Biochemist: The target is a DUF192 domain-containing protein from Bacillales: MPKLIRHQLQIKHANSFGKRLKGLLFYKEPITKEGLLIAPCNSVHMFFMRFPIDVVFLDQKNAVVKAIPNLKPWKMVAPVNGAYSALELPLGTIARNDIGEGDTIIL

The starting nanobody, numbered sequentially along its chain, is: QLQLVESGGGLVQAGGSMRLSCAASGSVSGYIMGWHRQAPGKQRELVAAIRDGEIYYDDSVKGRFTISRDNTKNTVYLQMNSLKVEDTAVYYCARTLTRNVDDIYWGQGTQVTVSS

The two are predicted to dock like this:
């Protein structure tokens, strides 16, 4: 059964062109207690990223369309059908919160 | 509209060298410029990338390939030495502005074929 996911992370929103441009690219250390919501966004690349992250793609109702744990630097994710936003999370967040497709993320 | 035009591909014997060029109709400075390749039946993969003074190479090409750019000509190069049959692919130039893959500008690609 689909779940409502309640997390204890501070989620930053990249709603402007400049925030979408930079995202986490200039971080030198892994994020641990924060995440980044990028919208609109149906795909991400990890070029020049310095650490792996978890990525969750959401529809417009914040339902999980695809959950990608441990997305490593230099990889990319092709556009995800049905995704409106990409939620970038600390490594291991998907497993710790048992996030799956169809679940809804409380943002 | 930004246009990226690759050239320099072709047929080469294993152990040979080849230089690819990517002419951009706009600035390359300040962007992530990259070469990707796609072999038959495989996913497109990043081979090399350059951002200002920072350069990346995939492990499969380190020591054999060199990415460079000429900001005054808006051109990016890929020098490929010691070519192997497994380097055979269509090579694509890319200019990356945002984290969103859908915003990447791609060239049409140039075929590189390495014969044994």
């Amino acid at each position: 059964m689909p779940k409502l996911i309640r997390h204890q992370l501070q989620i930053k929103h990249a709603n402007s062109f400049g925030k979408r441009l930079k995202g986490l690219l200039f971080y030198k250390e892994p994020i641990t207690k924060e995440g980044l919501l990028i919208a609109p966004c149906n795909s991400v690349h990890m070029f020049f990223m310095r650490f792996p992250i978890d990525v969750v793609f959401l529809d417009q109702k914040n339902a999980v369309v695809k959950a990608i744990p441990n997305l490593k630097p230099w990889k990319m994710v092709a556009p995800v059908n049905g995704a409106y936003s990409a939620l970038e999370l600390p490594l291991g967040t998907i497993a710790r919160n048992d996030i799956g497709e169809g679940d809804t993320i409380i943002l | 509209q930004l246009q990226l035009v690759e050239s320099g591909g072709g047929l080469v014997q294993a152990g040979g060298s080849m230089r690819l060029s990517c002419a951009a109709s706009g600035s390359v400075s300040g962007y992530i410029m990259g070469w990707h390749r796609q072999a038959p039946g495989k996913q497109r993969e990043l081979v090399a990338a350059i951002r200002d003074g920072e350069i990346y190479y995939d492990d499969s090409v380190k020591g054999r390939f060199t990415i460079s750019r000429d900001n005054t000509k808006n051109t990016v190069y890929l020098q490929m030495n010691s070519l192997k049959v497994e380097d055979t692919a269509v090579y694509y130039c890319a200019r990356t502005l945002t984290r969103n893959v859908d915003d990447i500008y791609w060239g049409q690609g140039t075929q590189v074929t390495v014969s044994s």

All structures and effects on binding here are computed, not measured.

The first variant makes Arg99→Phe and Val101→Phe in the binder's CDR3. What happens?

Structural biologist: Arg99 touches target Leu25 and Met49, hydrogen-bonds to His45 and forms a salt bridge with Glu88. Val101 lies against target Ser43, Val44, His45 and Met76. The calculation strongly disfavors the variant relative to the starting design, our reference. No reliable pose emerges, perhaps because the rigid rings do not fit.

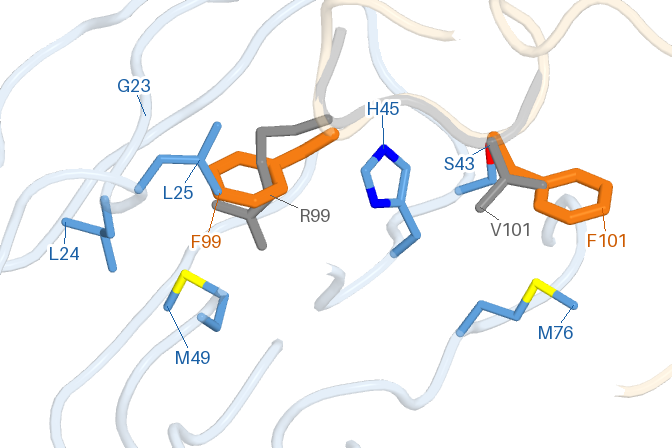
Arg99→Phe and Val101→Phe, with old side chains gray, new ones orange, and target residues, including Leu25, His45 and Met76, blue. In every panel, a dashed line is a polar contact in that particular model; the description keeps to bonds found in a majority of the models.

Biochemist: What about Arg51→His and Glu54→Phe in CDR2?

Structural biologist: Both original residues touch target Phe48, and Arg51 sits near the target's like-charged Arg50. This is a predicted loss. Both replacements still meet Phe48, but binder Arg99 leaves target Leu25. Relieving the repulsion apparently does not compensate.

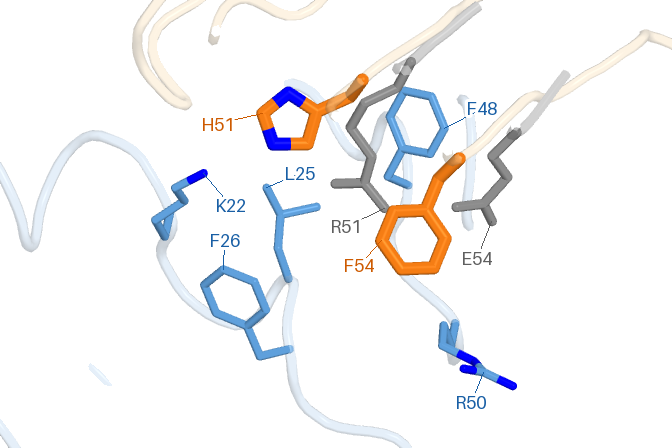
Arg51→His and Glu54→Phe beside target Phe26, Phe48 and Arg50.

Biochemist: And Thr98→Ser with Arg99→Met in CDR3?

Structural biologist: Thr98 touches target Leu21 and makes a backbone hydrogen bond to His45, while Arg99 pairs with target Glu88. The variant is predicted to improve binding and becomes the reference. Ser98 keeps threonine's contacts. Met99 gives up the salt bridge but nestles against target Gly23, Leu24, Leu25, Met49 and Glu88, retaining the backbone bond to His45.

Binder Arg51, Asn100 and Val101 gain hydrogen bonds to the target backbone at Leu25, Pro40 and Ser43, respectively, though earlier bonds to Ser43 disappear. A flexible, nonpolar chain may suit this pocket, but neither change is tested alone.

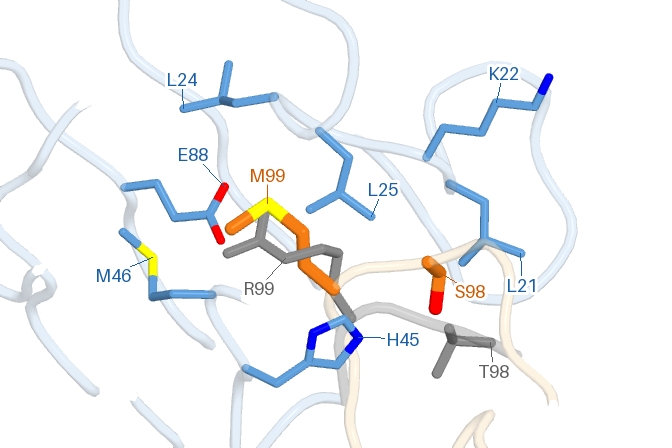
Thr98→Ser and Arg99→Met among target Leu21, Leu24, Leu25, His45 and Glu88.

Biochemist: How do Glu54→Tyr and Tyr56→Thr in CDR2 fare?

Structural biologist: In the new reference, Glu54 touches target Phe48 and forms a salt bridge with Arg50, while Tyr56 rests on target Trp74. The predicted loss is large. The binder shifts, both new residues meet target Phe26, and Thr56 hydrogen-bonds to target Arg50. The lost salt bridge and aromatic contact may have helped orient the binder.

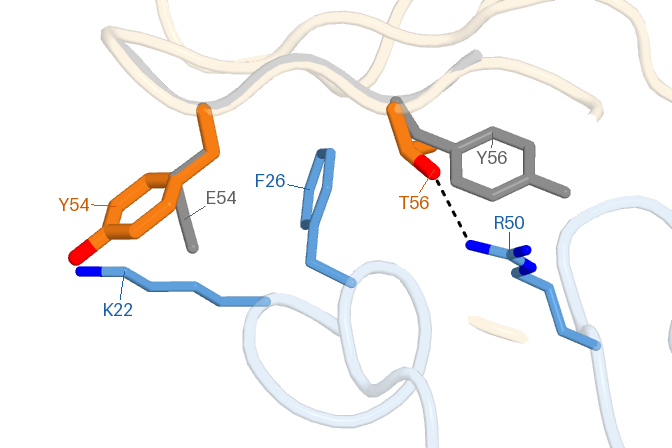
Glu54→Tyr and Tyr56→Thr near target Phe26 and Arg50, with the old binder laid onto the new pose.

Biochemist: What comes of Thr96→His and Met99→Phe in CDR3?

Structural biologist: Thr96 only grazes target His45, whereas Met99 fills its pocket. The pair is predicted to be very harmful. His96 reaches target Phe47, but Phe99 lies against target Leu21 and Leu25, without methionine's contacts to Met49 and Glu88. The ring probably cannot settle as deeply.

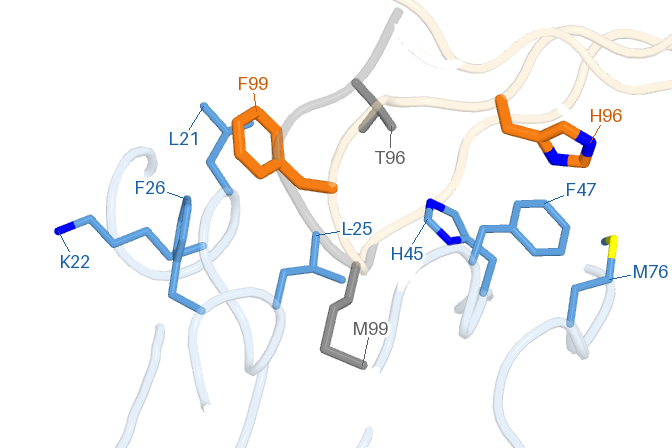
Thr96→His and Met99→Phe with target Leu21, Leu25, His45 and Phe47.

Biochemist: Suppose Ile50→Val in CDR2 accompanies Met99→Leu?

Structural biologist: Ile50 hardly reaches target Phe48, while Met99 contacts the target from Gly23 to Leu25. Binding is predicted to be severely impaired. There is no dependable pose, so a poor fit for branched leucine is only a guess.

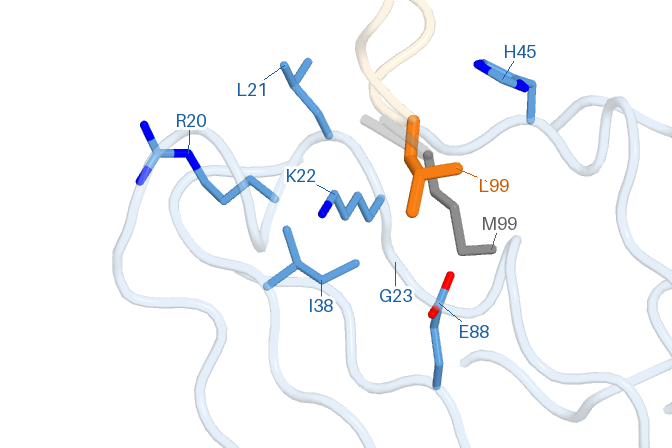
Met99→Leu near target Gly23, His45 and Glu88.

Biochemist: How about Glu54→Leu with Leu97→Asp in CDR3?

Structural biologist: Glu54 pairs with target Arg50, and Leu97 leans on target Lys22. The calculation disfavors this variant. Leu54 still touches target Phe48 but cannot form the salt bridge, and Asp97 makes only glancing contacts. Either loss could be responsible.

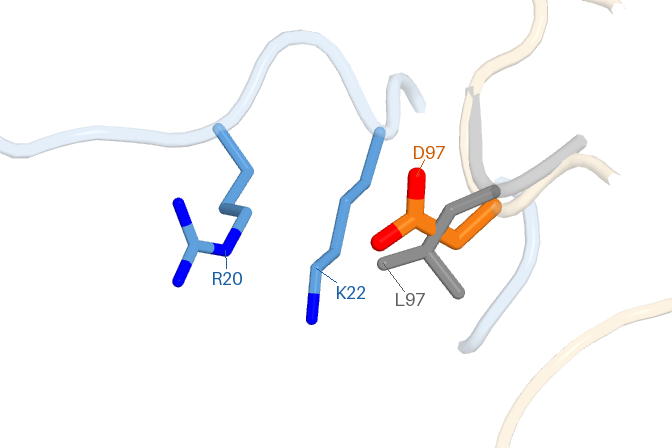
Leu97→Asp beside target Arg20 and Lys22.

Biochemist: And Leu97→Ala with Met99→Trp?

Structural biologist: Leu97 meets target Lys22, next to the pocket holding Met99. A large loss is predicted, with no trustworthy pose. Tryptophan may be too bulky, although trimming position 97 could contribute.

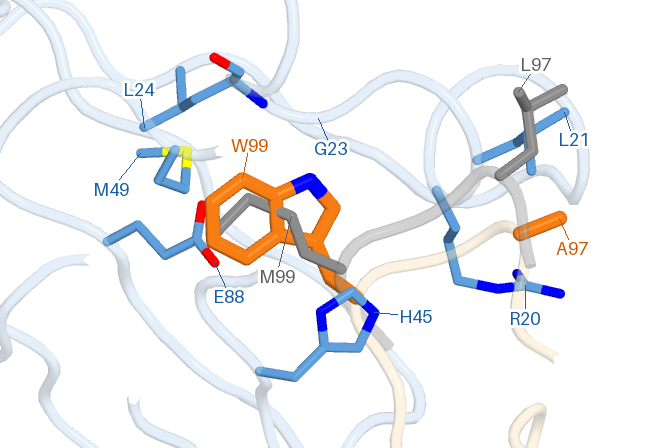
Leu97→Ala and Met99→Trp with target Leu21, Leu24, Met49 and Glu88.

Biochemist: What do Ser98→Gln and Asn100→Trp do in CDR3?

Structural biologist: Ser98 touches target Leu21, while Asn100 touches target Cys41 and bonds to the Pro40 backbone. Together the changes are predicted to be harmful. Trp100 turns to target Ser16 and Ile38, Gln98 loses target Leu21, and Met99 loses target Gly23. The new contacts seem a poor exchange.

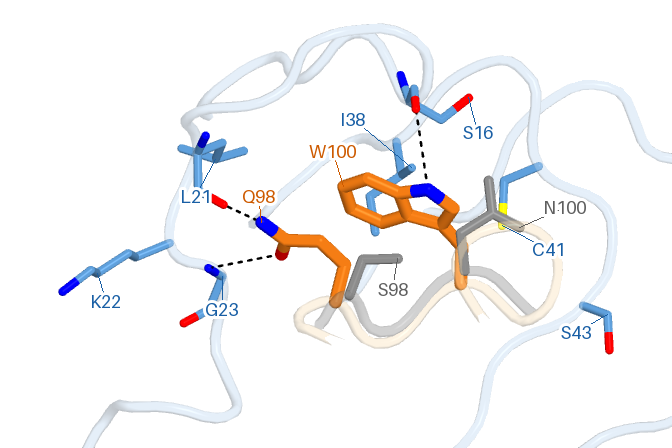
Ser98→Gln and Asn100→Trp near target Ser16, Leu21, Ile38 and Cys41.

Biochemist: What about Tyr56→Gly and Val101→Ile?

Structural biologist: Tyr56 rests on target Trp74, and Val101 bonds backbone to backbone with target Ser43. This variant is heavily disfavored by the calculation. Ile101 keeps valine's packing but loses that bond, and Gly56 scarcely reaches the target. Removing the aromatic side chain plausibly adds to the cost.

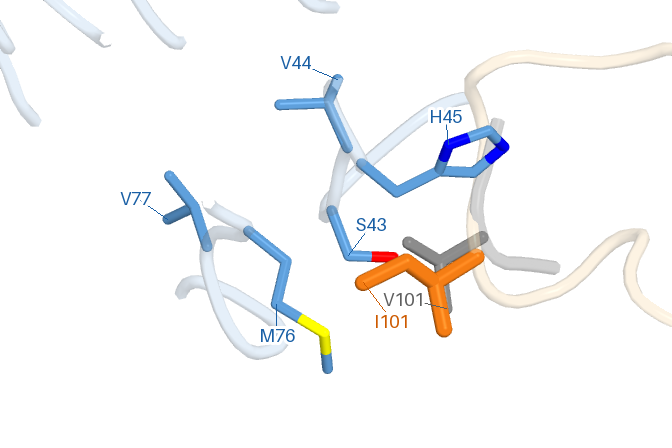
Val101→Ile against target Ser43, Val44, His45 and Met76.

Biochemist: And Ile32→Arg in CDR1 with Val101→Tyr?

Structural biologist: Ile32 touches target Phe48, and Val101 spans target Ser43 to His45, plus Met76. The changes are predicted to impair binding greatly. Arg32 keeps the Phe48 contact, but Tyr101 loses target Val44 and His45, and binder Arg51 loses its bond to Leu25. The tyrosine ring may fit this surface poorly.

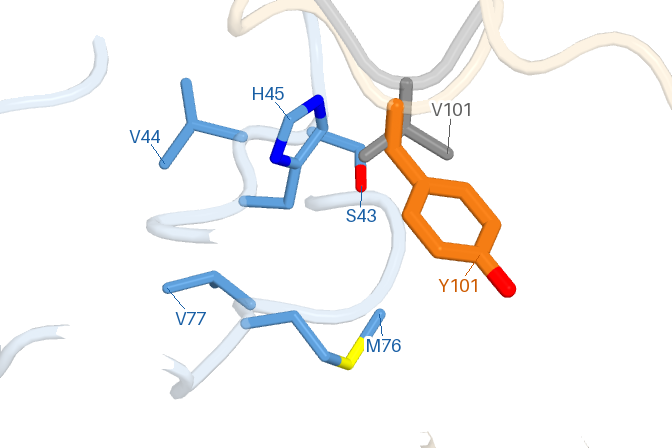
Val101→Tyr beside target Ser43, Val44, His45 and Met76.

Biochemist: What follows from Arg51→Leu and Ser98→Leu?

Structural biologist: Arg51 touches target Phe26 and Phe48 and bonds to the Leu25 backbone; Ser98 touches target Leu21. The result is a large predicted loss. Leu51 retains only Phe48. Leu98 adds target Arg20, but binder Met99 loses some packing and Val101 its backbone bond, suggesting that CDR3 sits less snugly.

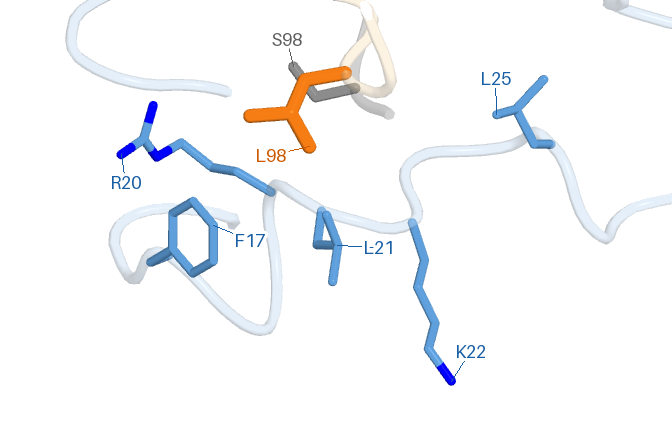
Ser98→Leu near target Arg20, Leu21 and Leu25.

Biochemist: How does Glu54→Met with Ser98→Gln compare?

Structural biologist: Glu54 contacts target Phe48 and Arg50, and Ser98 contacts target Leu21 and His45. The calculation strongly disfavors the pair. The contacts persist except for the Arg50 salt bridge, whose removal may matter but does not clearly explain so large an effect.

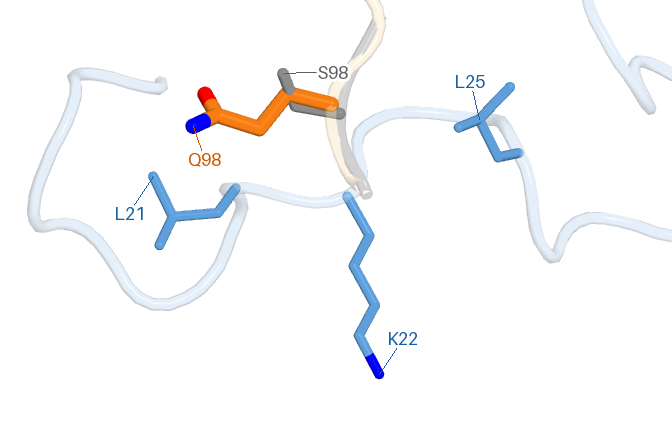
Ser98→Gln with target Leu21, Lys22 and Leu25.

Biochemist: And Arg51→Tyr with Ser98→Phe?

Structural biologist: Arg51 bonds to the backbone of target Leu25, and Ser98 sits against target Leu21. This is predicted to be harmful. Both rings preserve the earlier packing, and binder Ile32 and Leu97 gain contact with target Phe26. Tyr51 lacks the hydrogen bond, however, which may outweigh those additions.

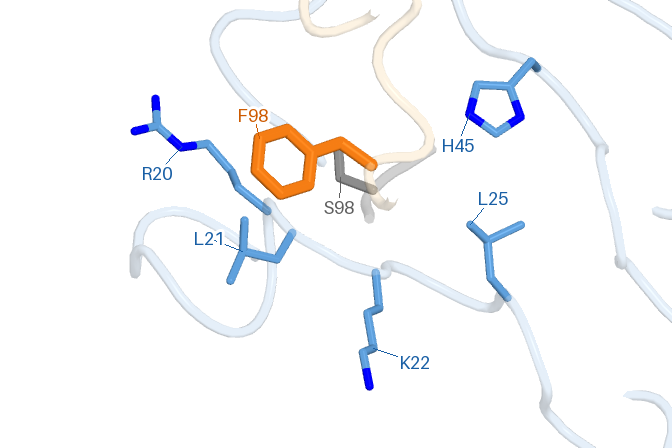
Ser98→Phe near target Leu21, Leu25 and His45.

Biochemist: What happens with Leu97→Ser and Met99→His?

Structural biologist: Leu97 touches target Lys22, and Met99 occupies the pocket by target Leu24 and Met49. The variant is predicted to impair binding. His99 keeps the pocket contacts, adds target Ile38 and bonds to the Leu24 and His45 backbones, while Ser97 only skims the surface. Burying a polar ring, or losing leucine's packing, may cost more than the new bonds return.

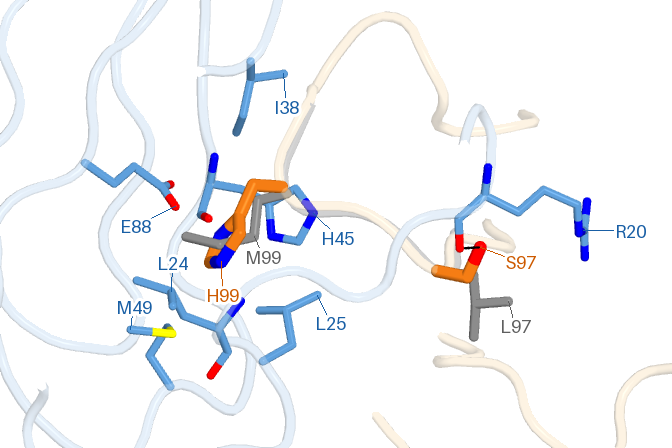
Leu97→Ser and Met99→His among target Leu24, Ile38, His45 and Met49.

Biochemist: How about Leu97→Gln and Val101→Leu?

Structural biologist: Leu97 meets target Lys22, and Val101 meets target Ser43 to His45 and Met76. The predicted loss is large. Both replacements keep the same partners, so the contacts do not explain it.

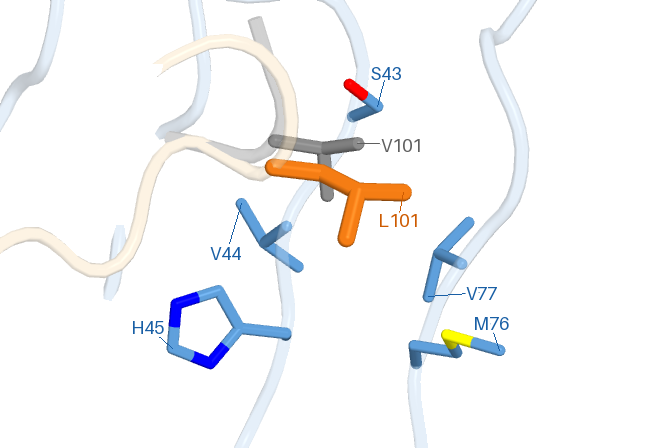
Val101→Leu against target Ser43, Val44, His45 and Met76.

Biochemist: And Ile32→Gln with Thr96→Ser?

Structural biologist: Ile32 lies on target Phe48, and Thr96 just brushes target His45. The calculation favors this variant, so both changes join the reference. Gln32 and Ser96 have the same contacts as their predecessors, leaving the reason unclear.

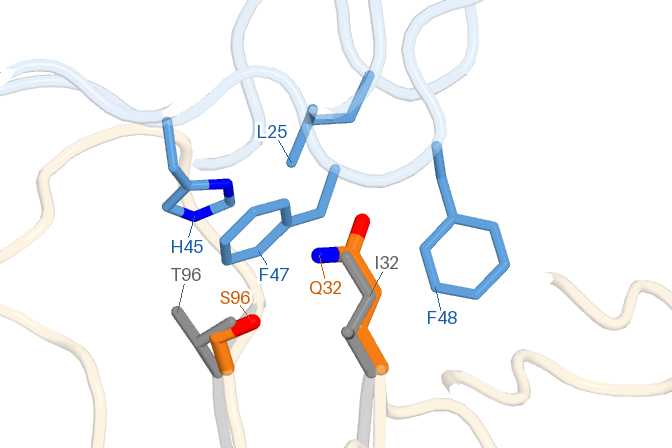
Ile32→Gln and Thr96→Ser near target His45, Phe47 and Phe48.

Biochemist: What do Val101→Met and Asp102→Ala in CDR3 bring?

Structural biologist: Val101 covers target Ser43 to His45 and Met76, while Asp102 has only marginal contact with target Asn42 and Ser43. This is a predicted gain, and the variant becomes the reference. Met101 preserves valine's packing and backbone bond, Ala102 stays peripheral, and binder Asp103 gains a hydrogen bond to target Ser16. Unbranched methionine may adapt where the other larger residues could not, or removing the neighboring charge may help.

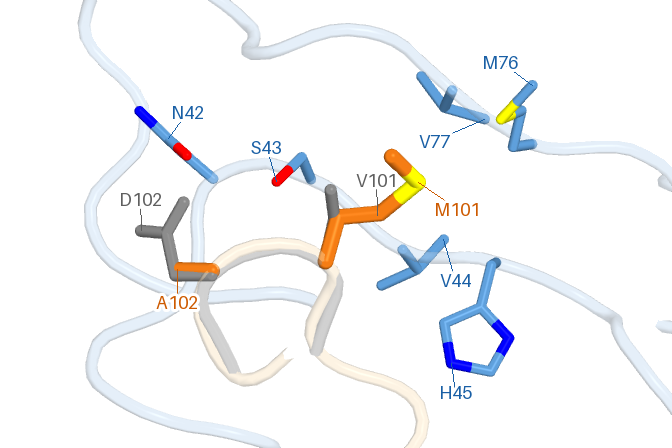
Val101→Met and Asp102→Ala with target Asn42, Ser43, His45 and Met76.

Biochemist: And Ser98→Leu with Asn100→Ser?

Structural biologist: Ser98 touches target Leu21, and Asn100 engages target Pro40 and Cys41. The pair is predicted to be very harmful. Leu98 loses Leu21, Ser100 loses the Pro40 bond, and binder Asp103 no longer bonds to Ser16. Serine may be too short to stand in for asparagine.

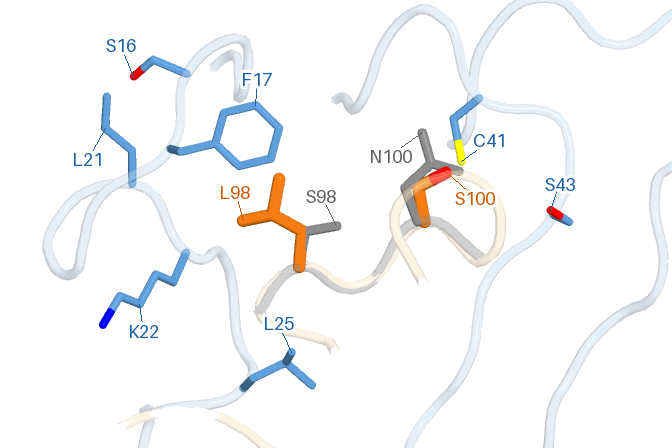
Ser98→Leu and Asn100→Ser near target Ser16, Leu21, Cys41 and Ser43.

Biochemist: Which design comes out best overall?

Structural biologist: The one carrying Ile32→Gln, Thr96→Ser, Thr98→Ser, Arg99→Met, Val101→Met and Asp102→Ala. It is strongly favored over the start, and its interface is predicted with confidence. Its sequence is: QLQLVESGGGLVQAGGSMRLSCAASGSVSGYQMGWHRQAPGKQRELVAAIRDGEIYYDDSVKGRFTISRDNTKNTVYLQMNSLKVEDTAVYYCARSLSMNMADIYWGQGTQVTVSS

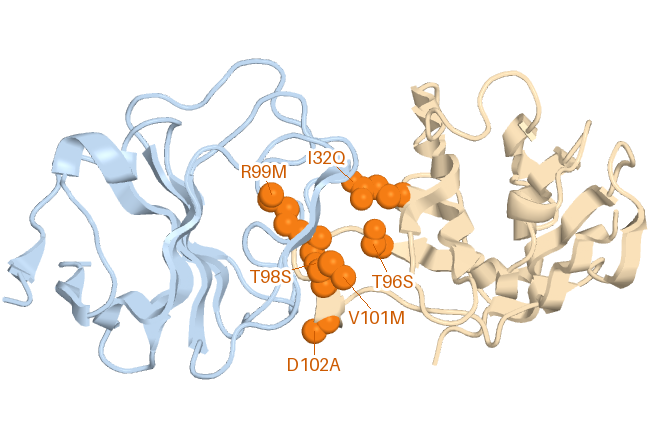
The whole final complex, with the target pale blue, the binder pale orange and side chains that differ from the start as orange spheres.

Biochemist: So what does this target want from a binder?

Structural biologist: The predictions favor a CDR3 that bonds backbone to backbone with target Ser43 and His45 and carries flexible, nonpolar side chains. Met99 fits the pocket by target Leu24, Leu25 and Met49, and Met101 lies against target Val44 and Met76. Around them, the preferred binder has leucine at 97, a small serine at 98 and asparagine at 100 to reach the target's Pro40 backbone.

Elsewhere, binder Gln32, Ala49, Arg51 and Glu54 surround target Phe48, framework His36 and Leu46 cover target Phe47, and aromatic Tyr56 meets target Trp74. The predictions favor keeping Arg51 for its hydrogen bond and Glu54 for its salt bridge.

They disfavor variants with rings or leucine at 99, rings or larger branched chains at 101, bulk at 98, or small or polar residues at 97. Because the changes all come in pairs, these preferences are inferences about individual positions. Together they favor a close fit that preserves the backbone hydrogen bonds over simply adding contacts.